# Single-residue edits to a nanobody against an Aliikangiella response regulator

The nanobody (VHH) covered a mixed nonpolar and charged surface on an Aliikangiella response regulator, comprising the C-terminal helix, neighbouring strands and loops, and part of another helix. All structures and binding outcomes were computed, and none was tested by experiment.

Target, possibly one domain of the full protein: MHLLVADDNEINLRVACAYLKALGIPAESIHTASNGREATELCDQQDFDLIFMDIQMPEVDGIEATRQILKNKEIKPAIVALTANTSEEAEREYRKAGMQMVLHKPVNKSAFMSALKLAQTT

Starting nanobody: DVQLQESGGGLVQAGGSLRLSCAASGSTLSDYAVGWWRQAPGKEREFVARILLGGSIKLADSVKGRFTISIDSAENTLALQMNRLKPEDTAVYYCFAINRNEYWGQGTQVTVSS

Predicted starting complex, target first:
């Protein structure tokens, strides 16, 4: 299992990685990206089972990154939105782009545990 | 919110087949990533199969070629067709649905005898 966390806030990346490690994910299975372009570039280099995608990132936002990844990958990752936006319109937009879940910031350990069920392999 | 109810479990001889069904109420299953987990006695729950939004299917390696997962949109049910059952498939099988939250059924017992 390979995971990607994309968020332009370094503290958010560190917190997400800490939760994933506490949930039993090996450090070498966790990859990070600090923006949407870096996320799409990493997806070009390897397959991920699950991506936690922050929506509001500079240059390439999480929705556009999601569309590019799902368009380009034959083996499609499960993509989970991370957002502070609680509106129903935004959630419909994220799901229409192909996101499987919408997690509202601040994201806690149980939310990461739930999302891991989408990519569980053992 | 969705409520899930499993059915179709029972006792079957090795090599036999069973079809599990998960009826959903309160919401439409097509709005969720859905699937099945199982728990054998003395073990933790383990993944069996799921369907993502968009229709992508994944099965655990231990059940590939033997199990098939599907949704019946008209009946709002999730099904697991289990063929060539082995004693190792003996477990309580749980239906799940995930969006913002996770929802689980109560489970249905499957027992495969030699």
């Amino acid at each position: 299992m390979h995971l990607l966390v994309a968020d332009d806030n370094e503290i958010n990346l560190r917190v997400a990685c800490a939760y994933l490690k506490a949930l039993g994910i090996p450090a070498e299975s966790i990859h990070t990206a600090s923006n949407g372009r870096e996320a799409t570039e990493l997806c070009d280099q390897q397959d991920f089972d699950l991506i936690f995608m922050d929506i509001q990132m500079p240059e390439v936002d999480g929705i556009e990154a999601t569309r590019q990844i799902l368009k380009n990958k034959e083996i499609k990752p499960a993509i989970v939105a991370l957002t502070a936006n609680t509106s129903e319109e935004a959630e419909r937009e994220y799901r229409k782009a192909g996101m499987q879940m919408v997690l509202h910031k601040p994201v806690n350990k149980s939310a990461f545990m739930s999302a891991l069920k989408l990519a569980q392999t053992t | 919110d969705v409520q899930l109810q499993e059915s179709g479990g029972g006792l079957v001889q090795a090599g036999g087949s069973l079809r599990l069904s998960c009826a959903a109420s309160g919401s439409t299953l097509s709005d969720y990533a859905v699937g099945w987990w199982r728990q054998a006695p003395g073990k933790e729950r383990e993944f069996v199969a799921r369907i993502l939004l968009g229709g992508s299917i994944k099965l655990a390696d231990s059940v590939k070629g033997r199990f098939t997962i599907s949704i019946d949109s008209a009946e709002n049910t999730l099904a697991l067709q289990m063929n060539r059952l082995k004693p190792e498939d003996t477990a309580v099988y749980y239906c799940f649905a995930i969006n913002r939250n996770e929802y689980w059924g109560q489970g249905t017992q499957v027992t495969v005898s030699s």

Residues are numbered sequentially along each chain, without an antibody numbering scheme. Each round made one edit to the best design so far.

Round 1. With threonine in place of Glu102 in CDR3, the nanobody was predicted to bind less tightly than the starting design. The glutamate had hydrogen-bonded to target Ser114 and lain against target Lys117, forming a salt bridge. Threonine is shorter and uncharged, which may explain why the variant could not be placed reliably on the target.

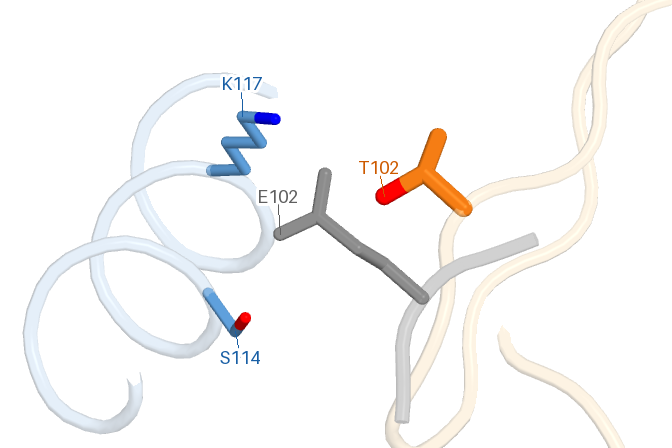
Threonine (orange) in place of Glu102 (gray), with target Ser114 and Lys117 (blue). Only one of the repeated predictions is pictured each time, with dashes for its possible hydrogen bonds; some don't hold up in repeat predictions, and the text doesn't count them.

Round 2. The variant with isoleucine in place of Leu52 in CDR2 was, as modelled, a weaker binder. Leucine had rested against target Ala78 and Gln100, whereas the variant's binding mode was uncertain. Isoleucine is equally large but branches nearer the backbone, suggesting that shape mattered here.

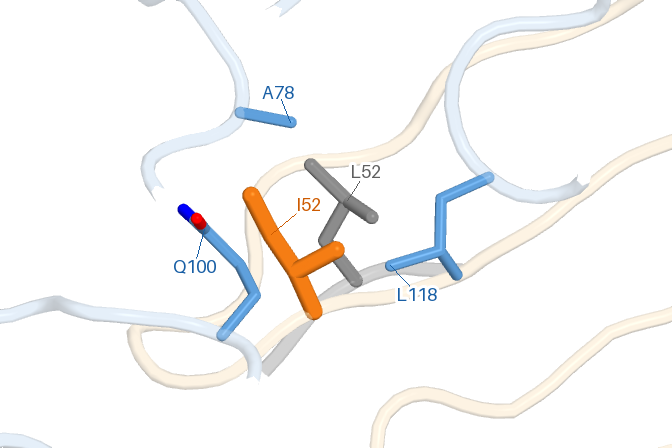
Isoleucine in place of Leu52, with target Ala78, Gln100 and Leu118.

Round 3. With serine in place of Arg100 in CDR3, predicted affinity rose. The arginine's salt bridge to target Glu91 gave way to a hydrogen bond with the backbone of target Val102. A short polar side chain may have fitted closer to the target, with less flexibility to lose on binding. The edit was carried forward.

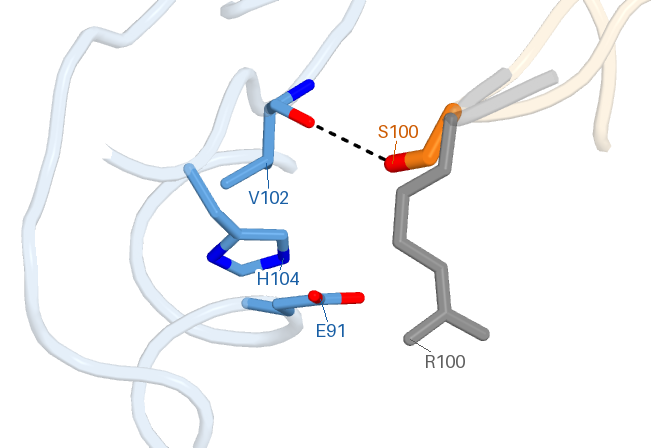
Serine in place of Arg100, with target Glu91, Val102 and His104.

Round 4. With phenylalanine in place of the new Ser100, the complex was predicted to be much weaker than that of the best design so far. No dependable binding geometry emerged. The ring could not reproduce serine's hydrogen bond to the target Val102 backbone and was probably ill suited to these polar surroundings.

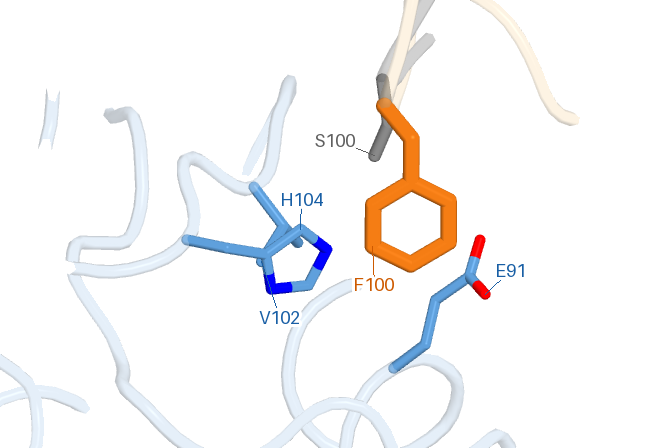
Phenylalanine in place of Ser100, with target Glu91, Val102 and His104.

Round 5. The variant with valine in place of Asn99 in CDR3 appeared in the model to be a far weaker binder. Asparagine had only grazed target Gln100 and Met101, so its contacts did not explain why the variant lacked a well-defined position on the target. It may have helped to shape the loop.

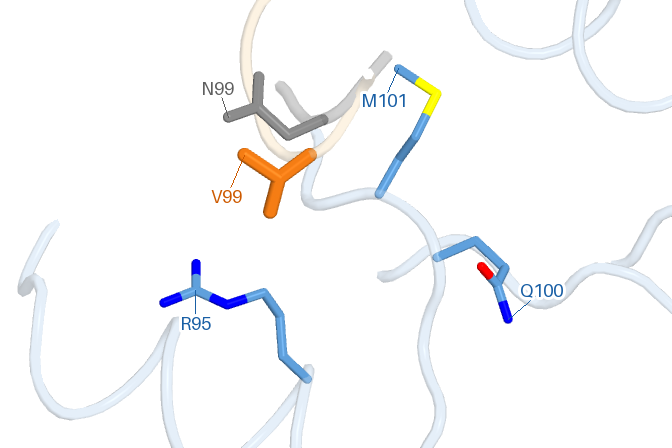
Valine in place of Asn99, with target Arg95, Gln100 and Met101.

Round 6. With threonine in place of Val34 in CDR1, computed affinity increased. Neither residue made lasting contact with the target, so the gain had no direct explanation at the interface. Threonine keeps valine's branched shape while adding a hydroxyl, and may have acted within the nanobody. The edit was retained.

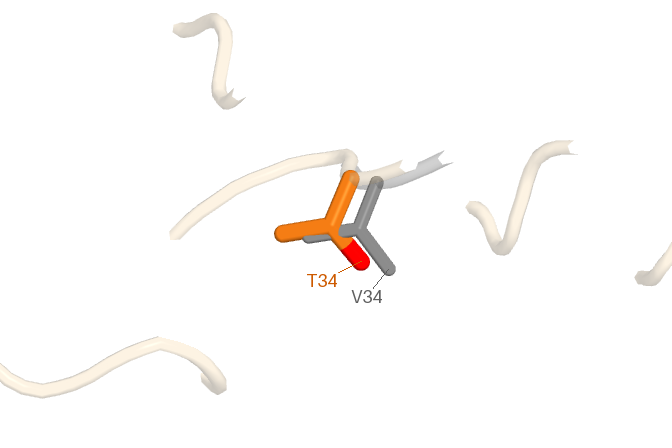
Threonine in place of Val34, with no target residue near enough to be drawn.

Round 7. With valine in place of Leu52, the nanobody was predicted to bind far less tightly. Its placement on the target became unreliable. Valine branches early, like isoleucine, and is also smaller, so it probably could not fill the space that leucine occupied against target Ala78 and Gln100.

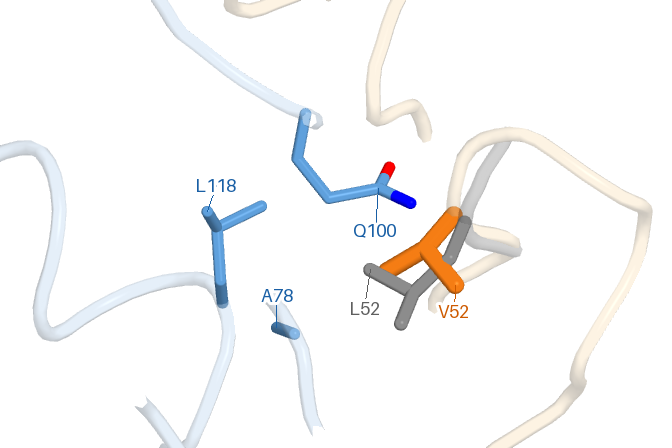
Valine in place of Leu52, overlaid on the earlier pose, with target Ala78, Gln100 and Leu118.

Round 8. Modelled with the target, the variant with isoleucine in place of Ser100 was a much weaker binder. Serine had by then been hydrogen-bonding to target Arg95 as well as the Val102 backbone. Isoleucine instead lay against target Glu91, while the backbone of nanobody Asp31 gained a hydrogen bond to Arg95. Since both arginine and serine fared better than the hydrophobic residues, polarity seemed to matter more than size alone.

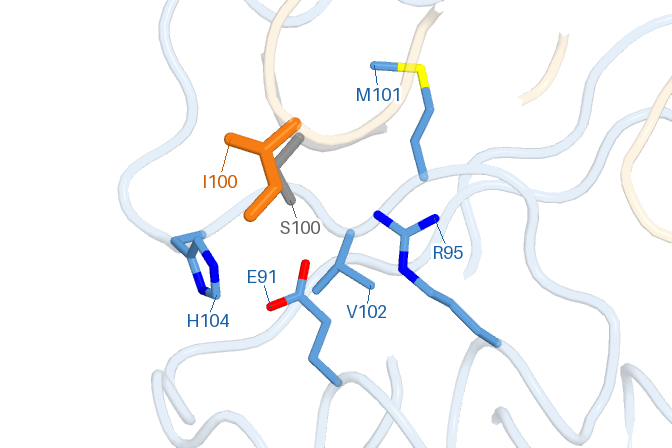
Isoleucine in place of Ser100, with target Glu91, Arg95, Met101, Val102 and His104.

Round 9. With serine in place of Glu102, predicted affinity fell sharply. The glutamate had packed against target Ser114 and Lys117, hydrogen-bonding to the former and pairing with the latter's charge, but the variant gave no trustworthy complex. As with threonine, a short hydroxyl side chain apparently could not supply the same reach and charge.

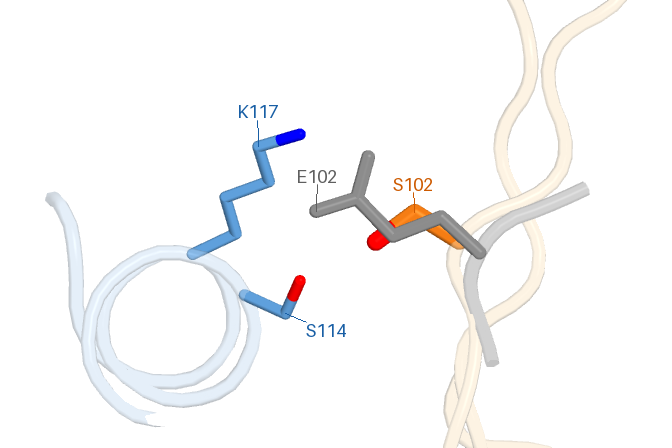
Serine in place of Glu102, with target Ser114 and Lys117.

Round 10. With glutamine in place of Leu53 in CDR2, the complex was predicted to be tighter. The backbone hydrogen bond to target Gln100 survived, although leucine's packing against that residue did not. Elsewhere, nanobody Trp37 and Asp61 gained hydrogen bonds involving the backbone, to target Lys117 and Gln120 respectively, and nanobody Phe47 traded packing on target Thr121 for Ala119. Trp37 lost its packing on Gln120, and nanobody Ile98 its packing on target Ser114. The benefit may therefore have come from a small reseating of the whole nanobody. This became the best design so far.

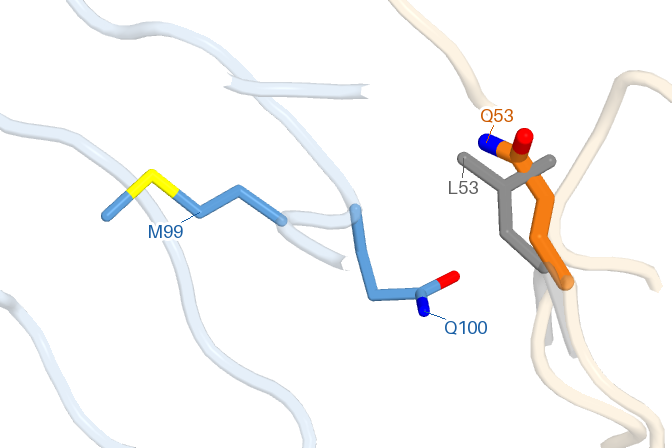
Glutamine in place of Leu53, with target Met99 and Gln100.

Round 11. The variant with aspartate in place of Asn99 was modelled as a far weaker binder. Both residues merely brushed target Arg95, Gln100 and Met101. Hydrogen bonding to Arg95 passed from nanobody Ser100 to Gln53 and the Asp31 backbone, while nanobody Asp61 lost its bond to target Gln120 and nanobody Phe96 its packing on target Leu118. Together with the valine result, this suggested that the neutral amide helped position CDR3.

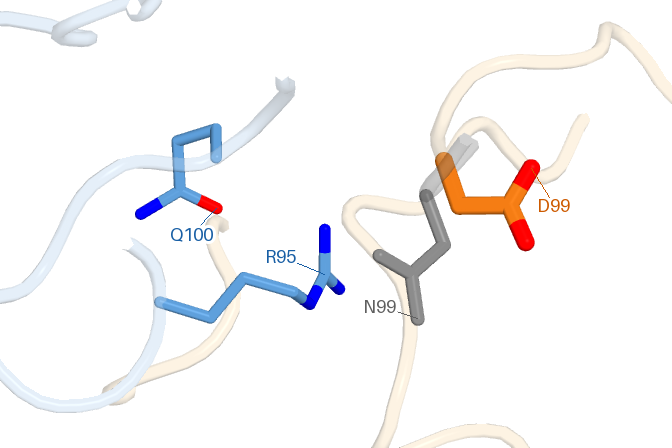
Aspartate in place of Asn99, with target Arg95 and Gln100.

Round 12. With glycine in place of Lys58 in CDR2, computed affinity dropped steeply. The salt bridge to target Asp49 disappeared, leaving only a glancing contact with target Gln120. The contacts that nanobody Trp37, Phe47 and Asp61 had gained in round 10 were also lost. Nanobody Leu52 now reached target Leu118, and Gln53 bonded to the target Gln100 backbone, but these did not compensate. The charge pair may have anchored this edge of the interface, and glycine may also have loosened the backbone.

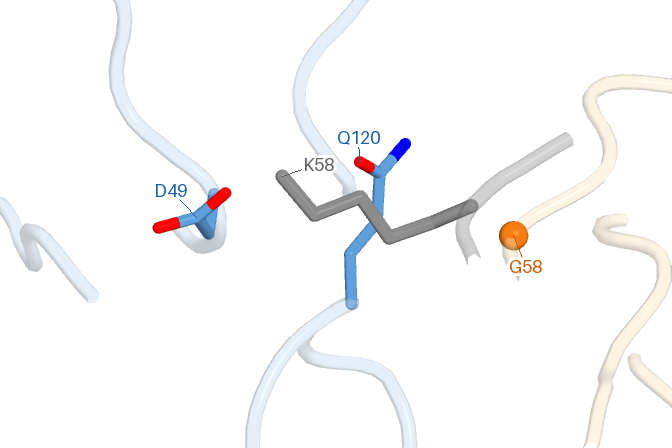
Glycine in place of Lys58, with target Asp49 and Gln120.

Round 13. With valine in place of Leu59 in CDR2, the nanobody was predicted to bind about as tightly as the best design so far. Both side chains were at the fringe of the interface, scarcely meeting target Gln120, so the smaller one presumably gave up little. The edit was not adopted.

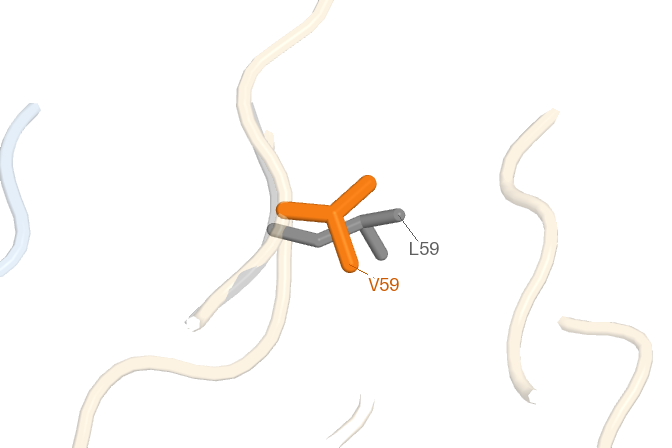
Valine in place of Leu59, with no target residue near enough to be drawn.

Round 14. The variant with glutamine in place of Leu52 was, in the model, a much weaker binder. It had no clear binding mode. Glutamine has sufficient length, but its polar amide was probably a poor substitute for leucine's nonpolar tip against target Ala78 and Gln100.

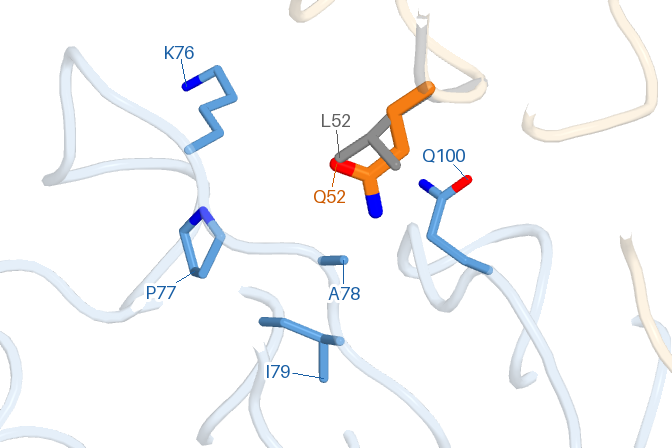
Glutamine in place of Leu52, overlaid on the earlier pose, with target Lys76, Pro77, Ala78, Ile79 and Gln100.

Round 15. With arginine in place of Ser56 in CDR2, predicted affinity fell markedly. Serine had hydrogen-bonded to the backbone of target Lys76, whereas the variant could not be positioned with any certainty. A long, positive side chain may have crowded this close approach or been repelled by the lysine.

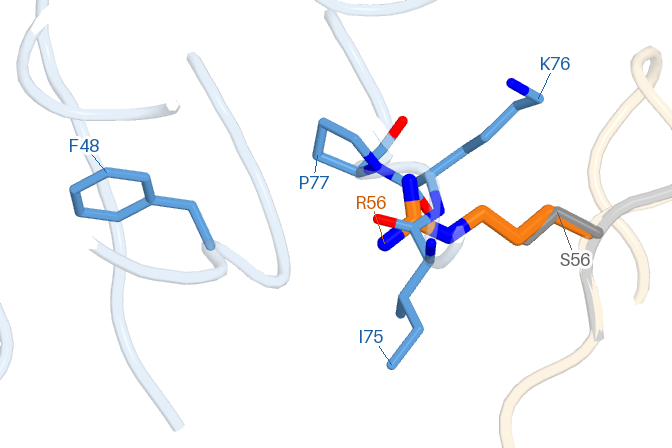
Arginine in place of Ser56, overlaid on the earlier pose, with target Phe48, Ile75, Lys76 and Pro77.

Round 16. With serine in place of Leu52, the complex was predicted to be far less tight. Its geometry was poorly defined. Being small and polar, serine offered neither the bulk nor the nonpolar surface that seemed to be needed against target Ala78 and Gln100.

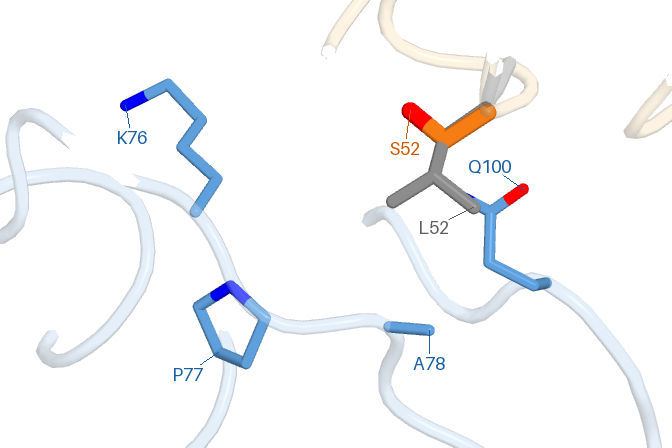
Serine in place of Leu52, overlaid on the earlier pose, with target Lys76, Pro77, Ala78 and Gln100.

Round 17. Modelled in complex, the variant with methionine in place of Arg50 in CDR2 was a far weaker binder. Arginine had hydrogen-bonded to the backbone of target Leu118, near the end of the C-terminal helix, where exposed carbonyls often welcome a positive donor. Methionine is long but cannot donate such a bond, which may explain why no reliable arrangement was found.

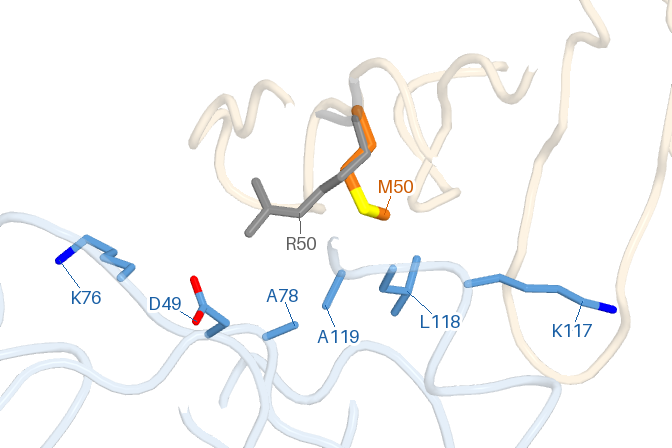
Methionine in place of Arg50, overlaid on the earlier pose, with target Asp49, Lys76, Ala78 and Lys117 to Ala119.

Round 18. With tyrosine in place of Arg50, computed affinity decreased greatly. The variant's position on the target was again uncertain. Tyrosine can donate a hydrogen bond, but its rigid, neutral ring probably could not match arginine's approach to the target Leu118 backbone.

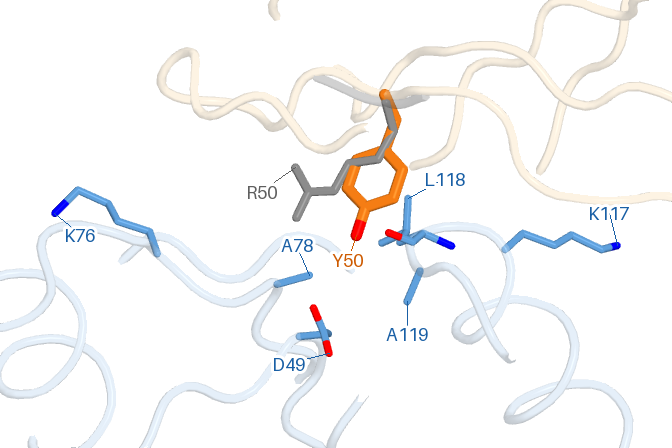
Tyrosine in place of Arg50, overlaid on the earlier pose, with target Asp49, Lys76, Ala78 and Lys117 to Ala119.

The best design overall came from round 10 and carried Thr34, Gln53 and Ser100. It had a confidently modelled interface and was predicted to bind far more tightly than the starting nanobody.

Final nanobody: DVQLQESGGGLVQAGGSLRLSCAASGSTLSDYATGWWRQAPGKEREFVARILQGGSIKLADSVKGRFTISIDSAENTLALQMNRLKPEDTAVYYCFAINSNEYWGQGTQVTVSS

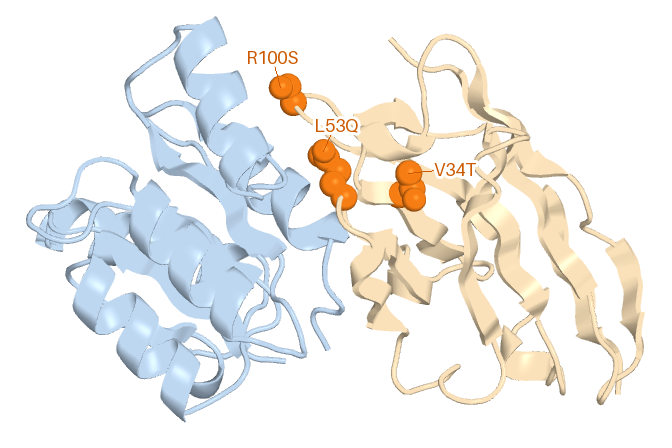
The final complex, with the target pale blue, the nanobody pale orange and the side chains that differ from the start as orange spheres.

The predictions favored a nonpolar and aromatic face against the target's C-terminal helix. Nanobody Ala33, Phe47, Phe96 and Ile98 covered target Leu118, Ile98 also met target Met101, and Trp37 and Trp104 lay against target Lys117, although none of these nanobody residues was varied. Against target Ala78 and Gln100, leucine at position 52 was preferred to every smaller, polar or differently branched replacement tried.

Around this core, the models favored specific polar partners: Glu102 for target Ser114 and Lys117, Lys58 for target Asp49, Arg50 for the target Leu118 backbone and Ser56 for the target Lys76 backbone. Serine suited position 100, where it ended up bonded to target Arg95. Thr34, Gln53 and Asn99 seemed to help indirectly, and position 59 tolerated valine. The predictions argued against removing the charges at positions 50, 58 and 102, putting arginine at 56 or a large hydrophobic residue at 100, and assuming that a residue with little target contact, such as Asn99, was free to change.